# Minibinder design against a Desulfovibrionaceae head decoration protein

The target was the head decoration protein from Desulfovibrionaceae.

Target sequence: MTTAEITSSTLLAGHDVITYQVTLASTGAEVMLQRGTPLGRVTATRKFKAWDPAANDGSEVIAALLAETKTVPAAGDAKSDGYVHGEFHKNAIPWGAATADQISDAVWAMAGRGIYVR

Starting binder sequence: QNYEDIDFDNPEDVLARMEFYLRNDPREYVEEGLRGLAKQVSPEIRNAPWFREAYERVLREKMAQ

Modelled complex:
């Protein structure tokens, strides 16, 4: 068993999930987003990108967790699935460079959407 | 597929989310969801009698089930 397999298989913490199809916005460079990546939704376009707590376009608020590892091309969007309700292991979410305080605030905001983090 | 986000400034959306917790989540998550929702709504909504009444009703009903 590898660390990557354990992380991928342990995202879900047991409560039923609800998924929605999401459009992942290109950012000018090809990027692979891991399963579990927190996604923010850009208000103006209604498209999702990796959560950016420093943004002011709506993507600073987590609205979903990416349900599958997905490559987003440098130009053109990708369609994928995001979890919008469920229970998830905190340690399986790739928080990136977010600070502990940013993560704590985000977990409370996610609970208000029905995305519960343990 | 449409993604439907909650508008924390819209009372109907807030009440619908509370009903969603009641129908879909175990009690411990409902309390967590309600606390999270309270932190997301404006102070005007948080302190409104309708919000407090709905909050308390959802907790009471969940505890009864």
């Amino acid at each position: 068993m590898t660390t990557a397999e354990i992380t991928s298989s342990t995202l879900l913490a047991g409560h039923d999930v609800i998924t929605y199809q999401v459009t992942l916005a290109s950012t000018g460079a090809e990027v692979m987003l891991q399963r579990g990546t927190p996604l923010g939704r850009v208000t103006a376009t209604r498209k999702f990108k990796a959560w950016d707590p420093a943004a002011n376009d709506g993507s600073e608020v987590i609205a979903a967790l990416l349900a599958e590892t997905k490559t987003v091309p440098a130009a053109g969007d990708a369609k994928s699935d995001g979890y919008v309700h469920g229970e998830f292991h905190k340690n399986a979410i790739p928080w990136g460079a977010a600070t502990a305080d940013q993560i704590s605030d985000a977990v409370w905001a996610m609970a208000g959407r029905g995305i519960y983090v343990r | 597929q449409n993604y439907e986000d909650i508008d924390f400034d819209n009372p109907e959306d807030v009440l619908a989310r509370m009903e969603f917790y009641l129908r879909n989540d175990p009690r411990e998550y409902v309390e967590e969801g309600l606390r999270g929702l309270a932190k997301q709504v404006s102070p005007e909504i948080r302190n409104a009698p309708w919000f407090r009444e709905a909050y308390e009703r959802v907790l009471r009903e969940k505890m009864a089930q």

All structures and effects on binding described here were computational predictions, not measurements.

## The binder's N-terminal loop and second helix

The first mutant, p.Asp5Gln/p.Arg35Lys, changed the loop and second helix of a starting binder that had no reliable docking position, and so no assignable contacts. It ranked worse. Its own placement was also uncertain, leaving the drop unexplained.

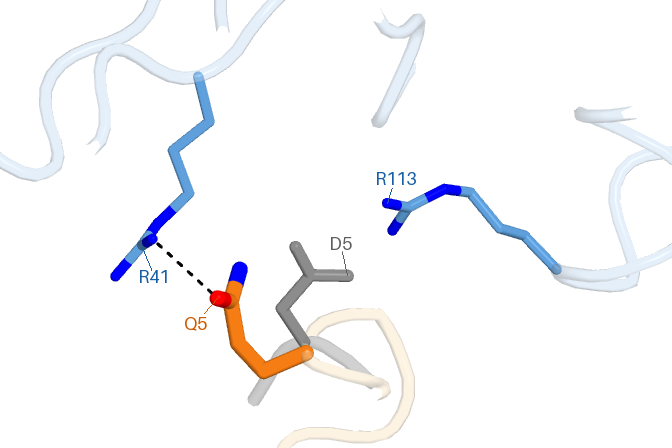
The p.Asp5Gln swap near target Arg41 and Arg113, with the old side chain gray, the new one orange and target residues blue. These views use one predicted model apiece and draw its polar contacts as dashes; the discussion ignores those that don't recur across predictions.

The swap p.Gly33Ser added a small polar side chain to the second helix, where no contacts could yet be assigned. This mutant scored below the start and found no settled pose either.

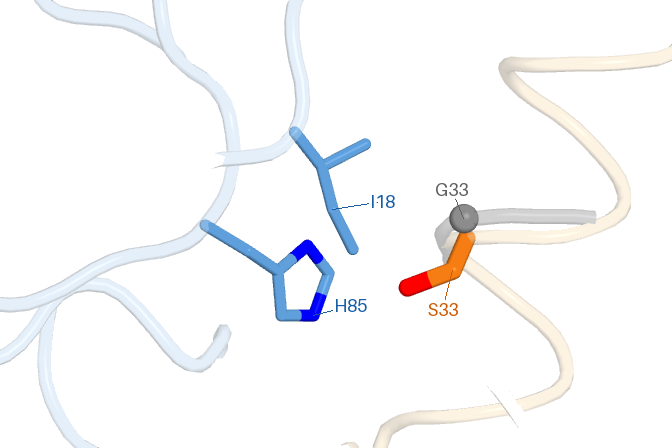
The p.Gly33Ser swap near target Ile18 and His85, with the old binder laid onto the new pose.

In p.Asn2Asp/p.Tyr3Ile, two loop residues with no known partners were replaced. The ranking hardly moved, and the docking stayed uncertain.

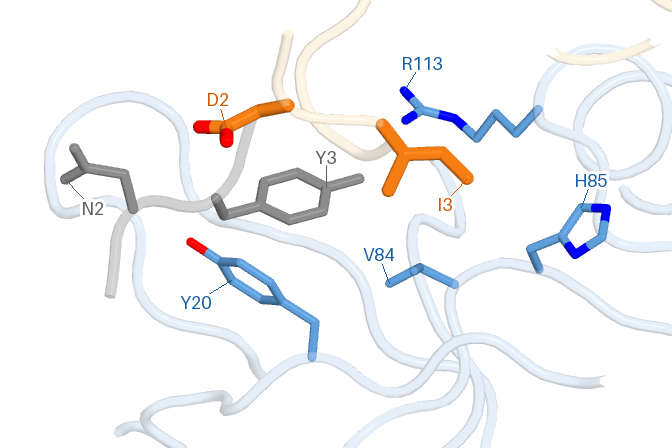
The p.Asn2Asp/p.Tyr3Ile swaps near target Tyr20, Val84, His85 and Arg113, with the old binder laid onto the new pose.

Next, p.Arg35Tyr/p.Leu37Pro altered the still unplaced second helix. Predicted affinity fell. No dependable pose emerged; proline may have disrupted the helix, though its effect was not isolated.

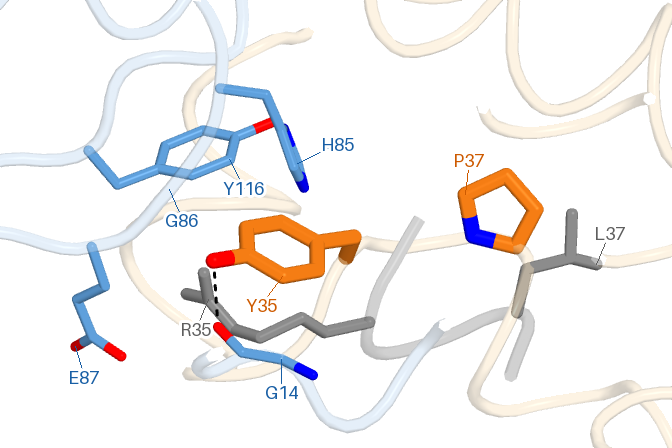
The p.Arg35Tyr/p.Leu37Pro swaps near target His85, Glu87 and Tyr116, with the old binder laid onto the new pose.

## Around the target's Trp108–Arg113 helix

The swap p.Glu32Met replaced a second-helix acid that had no defined contacts. It ranked better and became the best design so far. The binder now had a credible pose, with Met32 against target Trp108 and Ala111. A flexible, nonpolar side chain probably suited that patch better than a charge that is costly to bury.

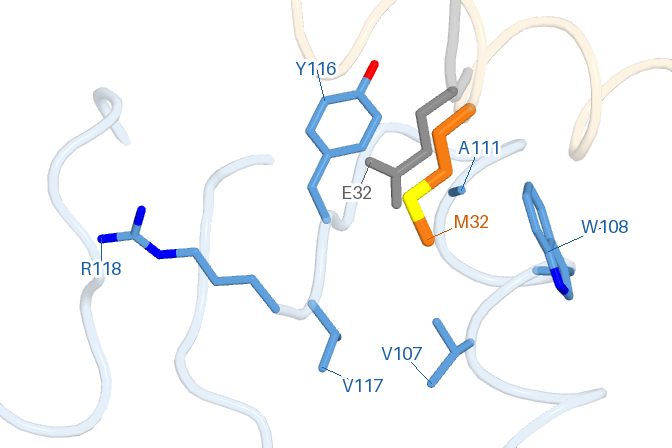
The p.Glu32Met swap with target Val107, Trp108, Ala111 and Tyr116.

On that background came p.Arg17Gln, in the first helix, where the arginine had hydrogen-bonded to the backbone of target Arg113. Predicted affinity rose sharply, and the swap was kept. Gln17 bonded to the backbones of both Gly112 and Arg113 on the target. Binder Tyr21 also gained packing on target Gly112, binder Tyr29 a hydrogen bond to target Arg118, and binder Met32 contact with target Tyr116. Glutamine likely helped by preserving hydrogen bonding without placing a positive charge beside the target's arginine.

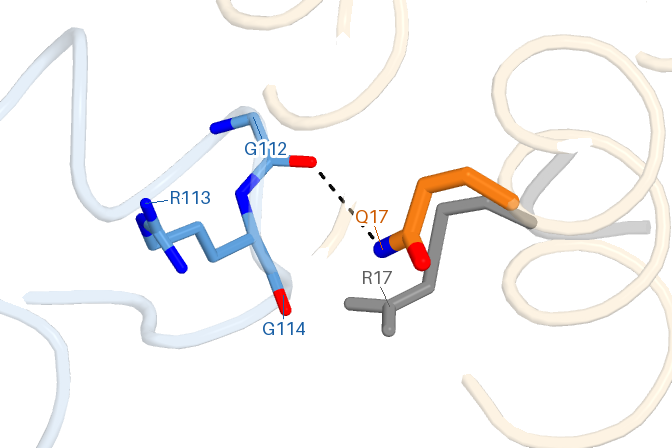
The p.Arg17Gln swap with target Gly112, Arg113 and Gly114.

## The target's strands and the edges of the interface

Three swaps came together in p.Glu4Ala/p.Phe20Met/p.Gly33Ser. Binder Glu4 had made no lasting contact, Phe20 had rested on target Ile18 and His85, and Gly33 had grazed target Ala111, Gly112 and Tyr116. The mutant scored above the best design so far and replaced it.

Ala4 nestled against target Tyr20 and Val84, its backbone bonding to target Arg41. Ser33 met target Tyr116, while Met20 had no consistent partner. Binder Tyr3 reached target Ile18 and binder Asp5 formed a salt bridge with target Arg46, although binder Glu28 approached the like-charged target Glu87. Binder Tyr29, Met32 and Lys39 lost their respective contacts with target Arg118, Tyr116 and Trp108. Closer seating of the loop may have outweighed these costs, but no swap could be credited alone, and Ser33 had fared worse in the starting binder.

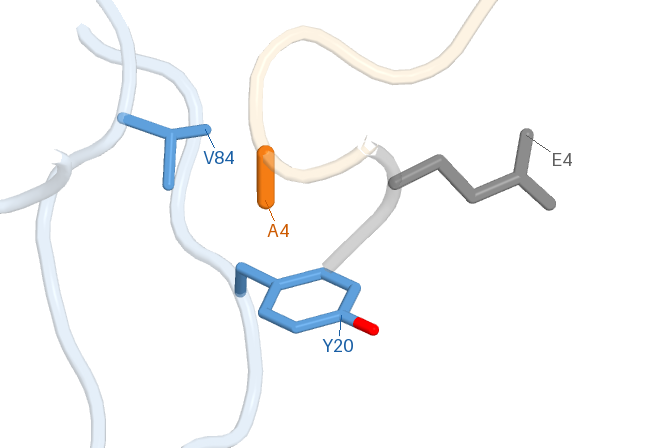
The p.Glu4Ala swap with target Tyr20 and Val84.

The conservative swap p.Ile6Leu changed a loop residue that had only brushed target Arg113. It ranked far worse. Leu6 made similarly faint contact with target Gly112, so the contacts did not explain the loss. Isoleucine's branching may have helped shape the loop.

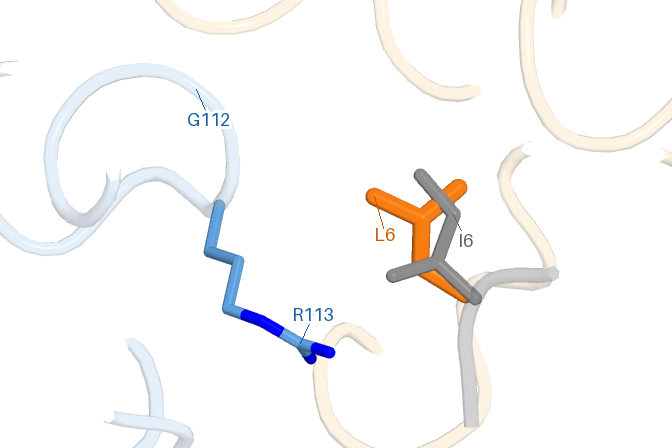
The p.Ile6Leu swap with target Gly112 and Arg113.

Between the helices, p.Asp25Ala removed a carboxylate from a residue that had packed against and hydrogen-bonded to target Tyr116. Predicted affinity held about level, and the swap was not adopted. Ala25 kept the packing, binder Pro26 joined it, and binder Ser33 bonded to target Tyr116 and the Ala111 backbone. These gains perhaps offset the lost bond, along with contacts lost from binder Ala4 to target Tyr20 and Arg41 and from binder Gln17 to target Arg113.

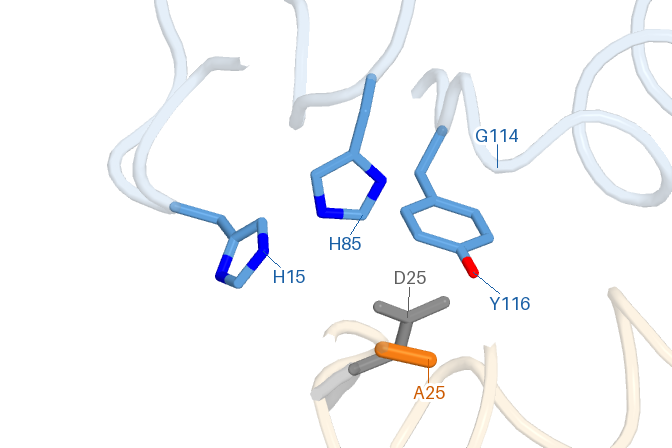
The p.Asp25Ala swap with target His15, His85, Gly114 and Tyr116.

At the end of the first helix, p.Asn24His replaced a residue whose backbone had bonded to target His15. The mutant ranked about the same and was set aside. His24 retained that bond, which needed no particular side chain.

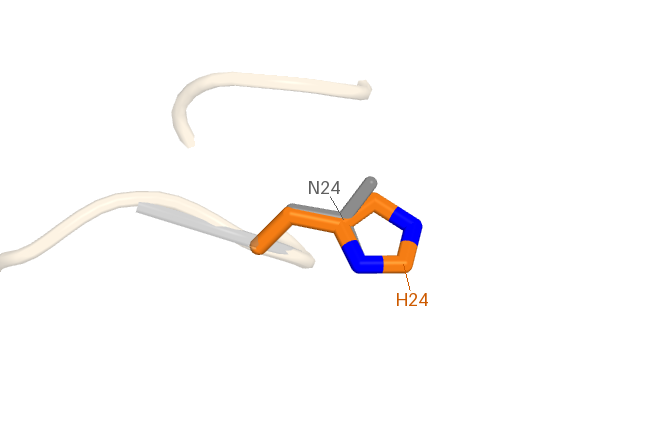
The p.Asn24His swap, with no target residue close enough to be drawn.

The swap p.Lys39Ser shortened a second-helix residue that had skimmed target Trp108. It scored on a par with the best design so far and was not carried forward. Ser39 made no regular contact, and binder Ala4 lost its backbone bond to target Arg41. Both interactions were apparently marginal.

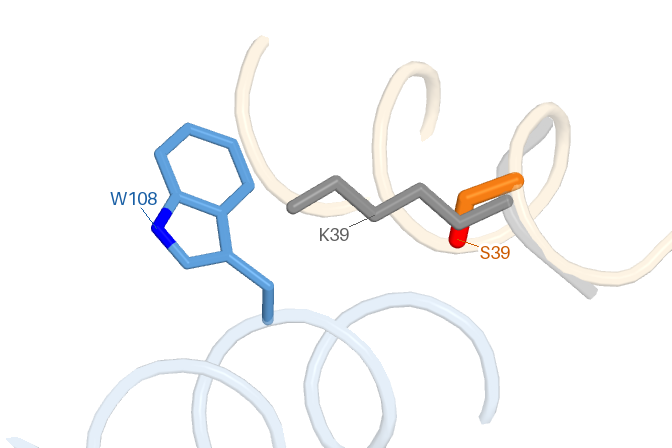
The p.Lys39Ser swap with target Trp108.

## Around target Tyr20, Arg41 and His15

Before p.Asp5Glu/p.Tyr21Phe, binder Asp5 had formed salt bridges with target Arg41 and Arg46, and binder Tyr21 had lain against target Gly112 and bonded to its backbone. Predicted affinity rose, making this the best design so far. Glu5 kept the Arg41 bridge and both packed against and hydrogen-bonded to target Tyr20. Phe21 stayed on Gly112 without the bond. Binder Gln17 traded its bonds to the target backbone for packing on Arg113, and binder Ala4 lost its bond to Arg41. Glutamate's extra reach plausibly helped, though the swaps were not separated.

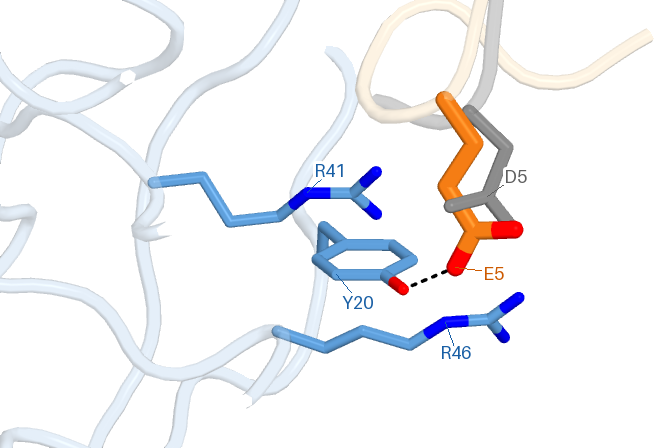
The p.Asp5Glu swap with target Tyr20, Arg41 and Arg46.

The swap p.Asn24His then recurred on the new background, where the asparagine's backbone still bonded to target His15. This time it ranked worse. His24 and binder Asp25 each added a hydrogen bond to His15, and binder Glu5 packed on target Arg41. However, binder Ala4 and Glu5 lost their packing on target Val84 and Tyr20, respectively. The cost may have come from unsettling a loop arrangement that the earlier background lacked.

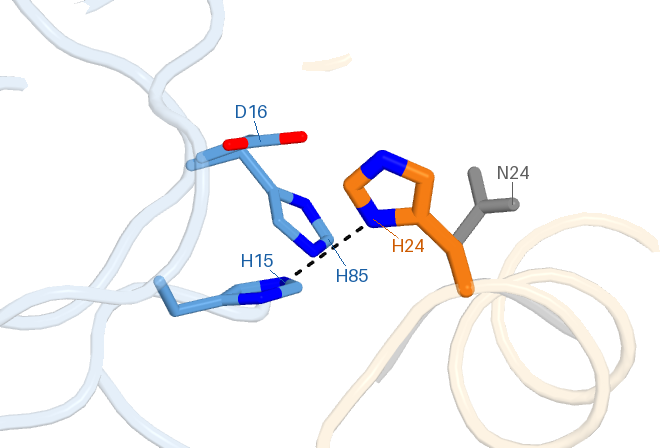
The p.Asn24His swap with target His15, Asp16 and His85.

## Across the target's Arg113, Tyr116 and Glu87

In p.Phe8Trp/p.Glu28Asp/p.Tyr29Phe, binder Phe8 had packed on target Arg113, Glu28 had sat near target Glu87, and Tyr29 had bonded to Glu87 while resting on it and target Tyr116. The mutant scored far below the best design so far. It could no longer be placed reliably. Tryptophan's bulk or the missing tyrosine hydroxyl could have been responsible, but neither was tested alone.

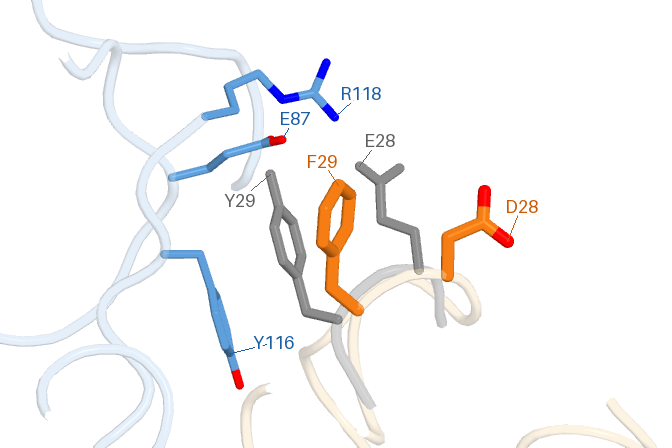
The p.Glu28Asp/p.Tyr29Phe swaps near target Glu87, Tyr116 and Arg118, with the mutant laid onto the earlier pose.

The mutant p.Ile6Val/p.Phe8Met/p.Ser33Asp changed binder Ile6 and Phe8, which had touched target Arg113 faintly and firmly, respectively, and Ser33, which had leaned on target Tyr116. Predicted affinity fell steeply. The pose again became uncertain. Losing the aromatic ring, reshaping the loop or burying a charge could each have contributed.

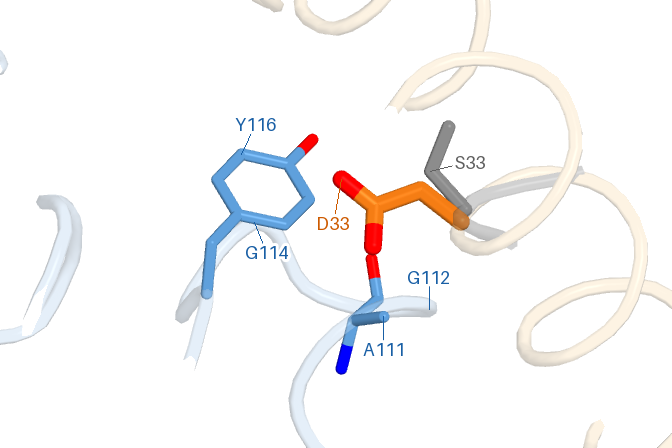
The p.Ser33Asp swap near target Ala111, Gly112, Gly114 and Tyr116, with the mutant laid onto the earlier pose.

With p.Asn2Asp/p.Glu5Asp/p.Arg35Met, the replaced binder residues were Asn2, packed on target Tyr20; Glu5, engaged with target Tyr20 and Arg41; and Arg35, lying on target Trp108. The mutant ranked worse. Asp2 hydrogen-bonded to Tyr20 and Met35 stayed on Trp108, while Asp5 bridged target Arg41 and Arg46 but left Tyr20. Binder Asp25 gained a bond to target His15, and binder Ala4 lost target Val84. Reduced loop packing was a plausible, unisolated cause.

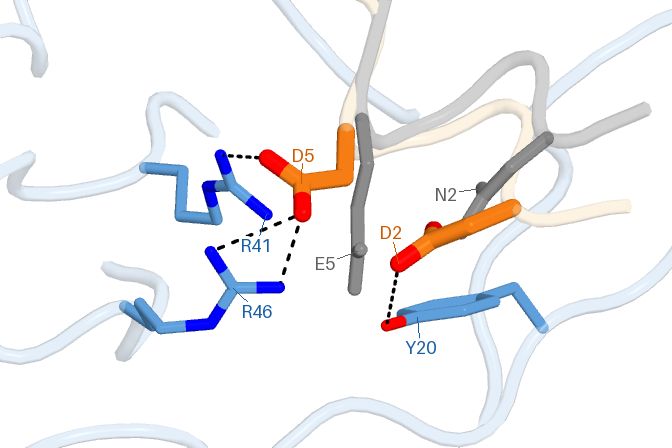
The p.Asn2Asp/p.Glu5Asp swaps with target Tyr20, Arg41 and Arg46.

## The whole interface

The best design overall carried p.Glu4Ala/p.Asp5Glu/p.Arg17Gln/p.Phe20Met/p.Tyr21Phe/p.Glu32Met/p.Gly33Ser. It ranked far better than the start and had a confidently predicted interface.

Final binder sequence: QNYAEIDFDNPEDVLAQMEMFLRNDPREYVEMSLRGLAKQVSPEIRNAPWFREAYERVLREKMAQ

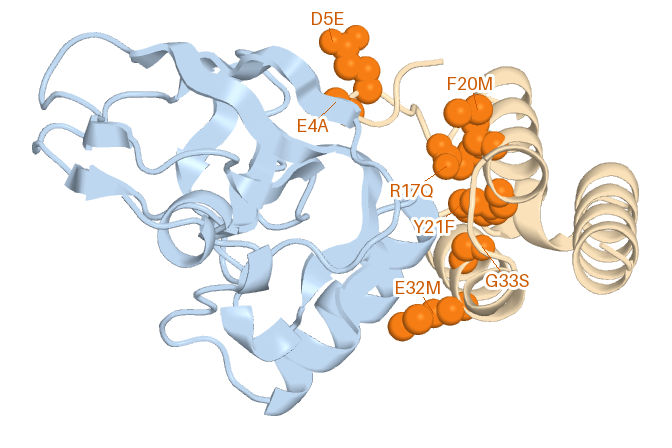
The final complex, with the target pale blue, the binder pale orange and side chains that differ from the start as orange spheres.

The predictions most clearly favored two binder features: nonpolar Met32 against target Val107, Trp108 and Ala111, and neutral Gln17 beside target Arg113. With less direct evidence, they favored small Ala4 against target Tyr20 and Val84, and the longer acid Glu5 reaching target Tyr20 and Arg41. Binder aromatics supplied further packing: Tyr3 on target Ile18, Val84 and His85, Phe8 on Arg113, Phe21 on Gly112, and Tyr29 on Glu87 and Tyr116. Small binder Ser33 also fitted against target Tyr116.

The predictions argued against glutamate at binder position 32, arginine at 17, leucine at 6 and, in the final background, histidine at 24. Both mutants that replaced binder Phe8 lost the pose, though other swaps came with them. Binder positions 25 and 39 tolerated smaller side chains, and extra hydrogen bonds or salt bridges did not improve the ranking when loop packing was lost.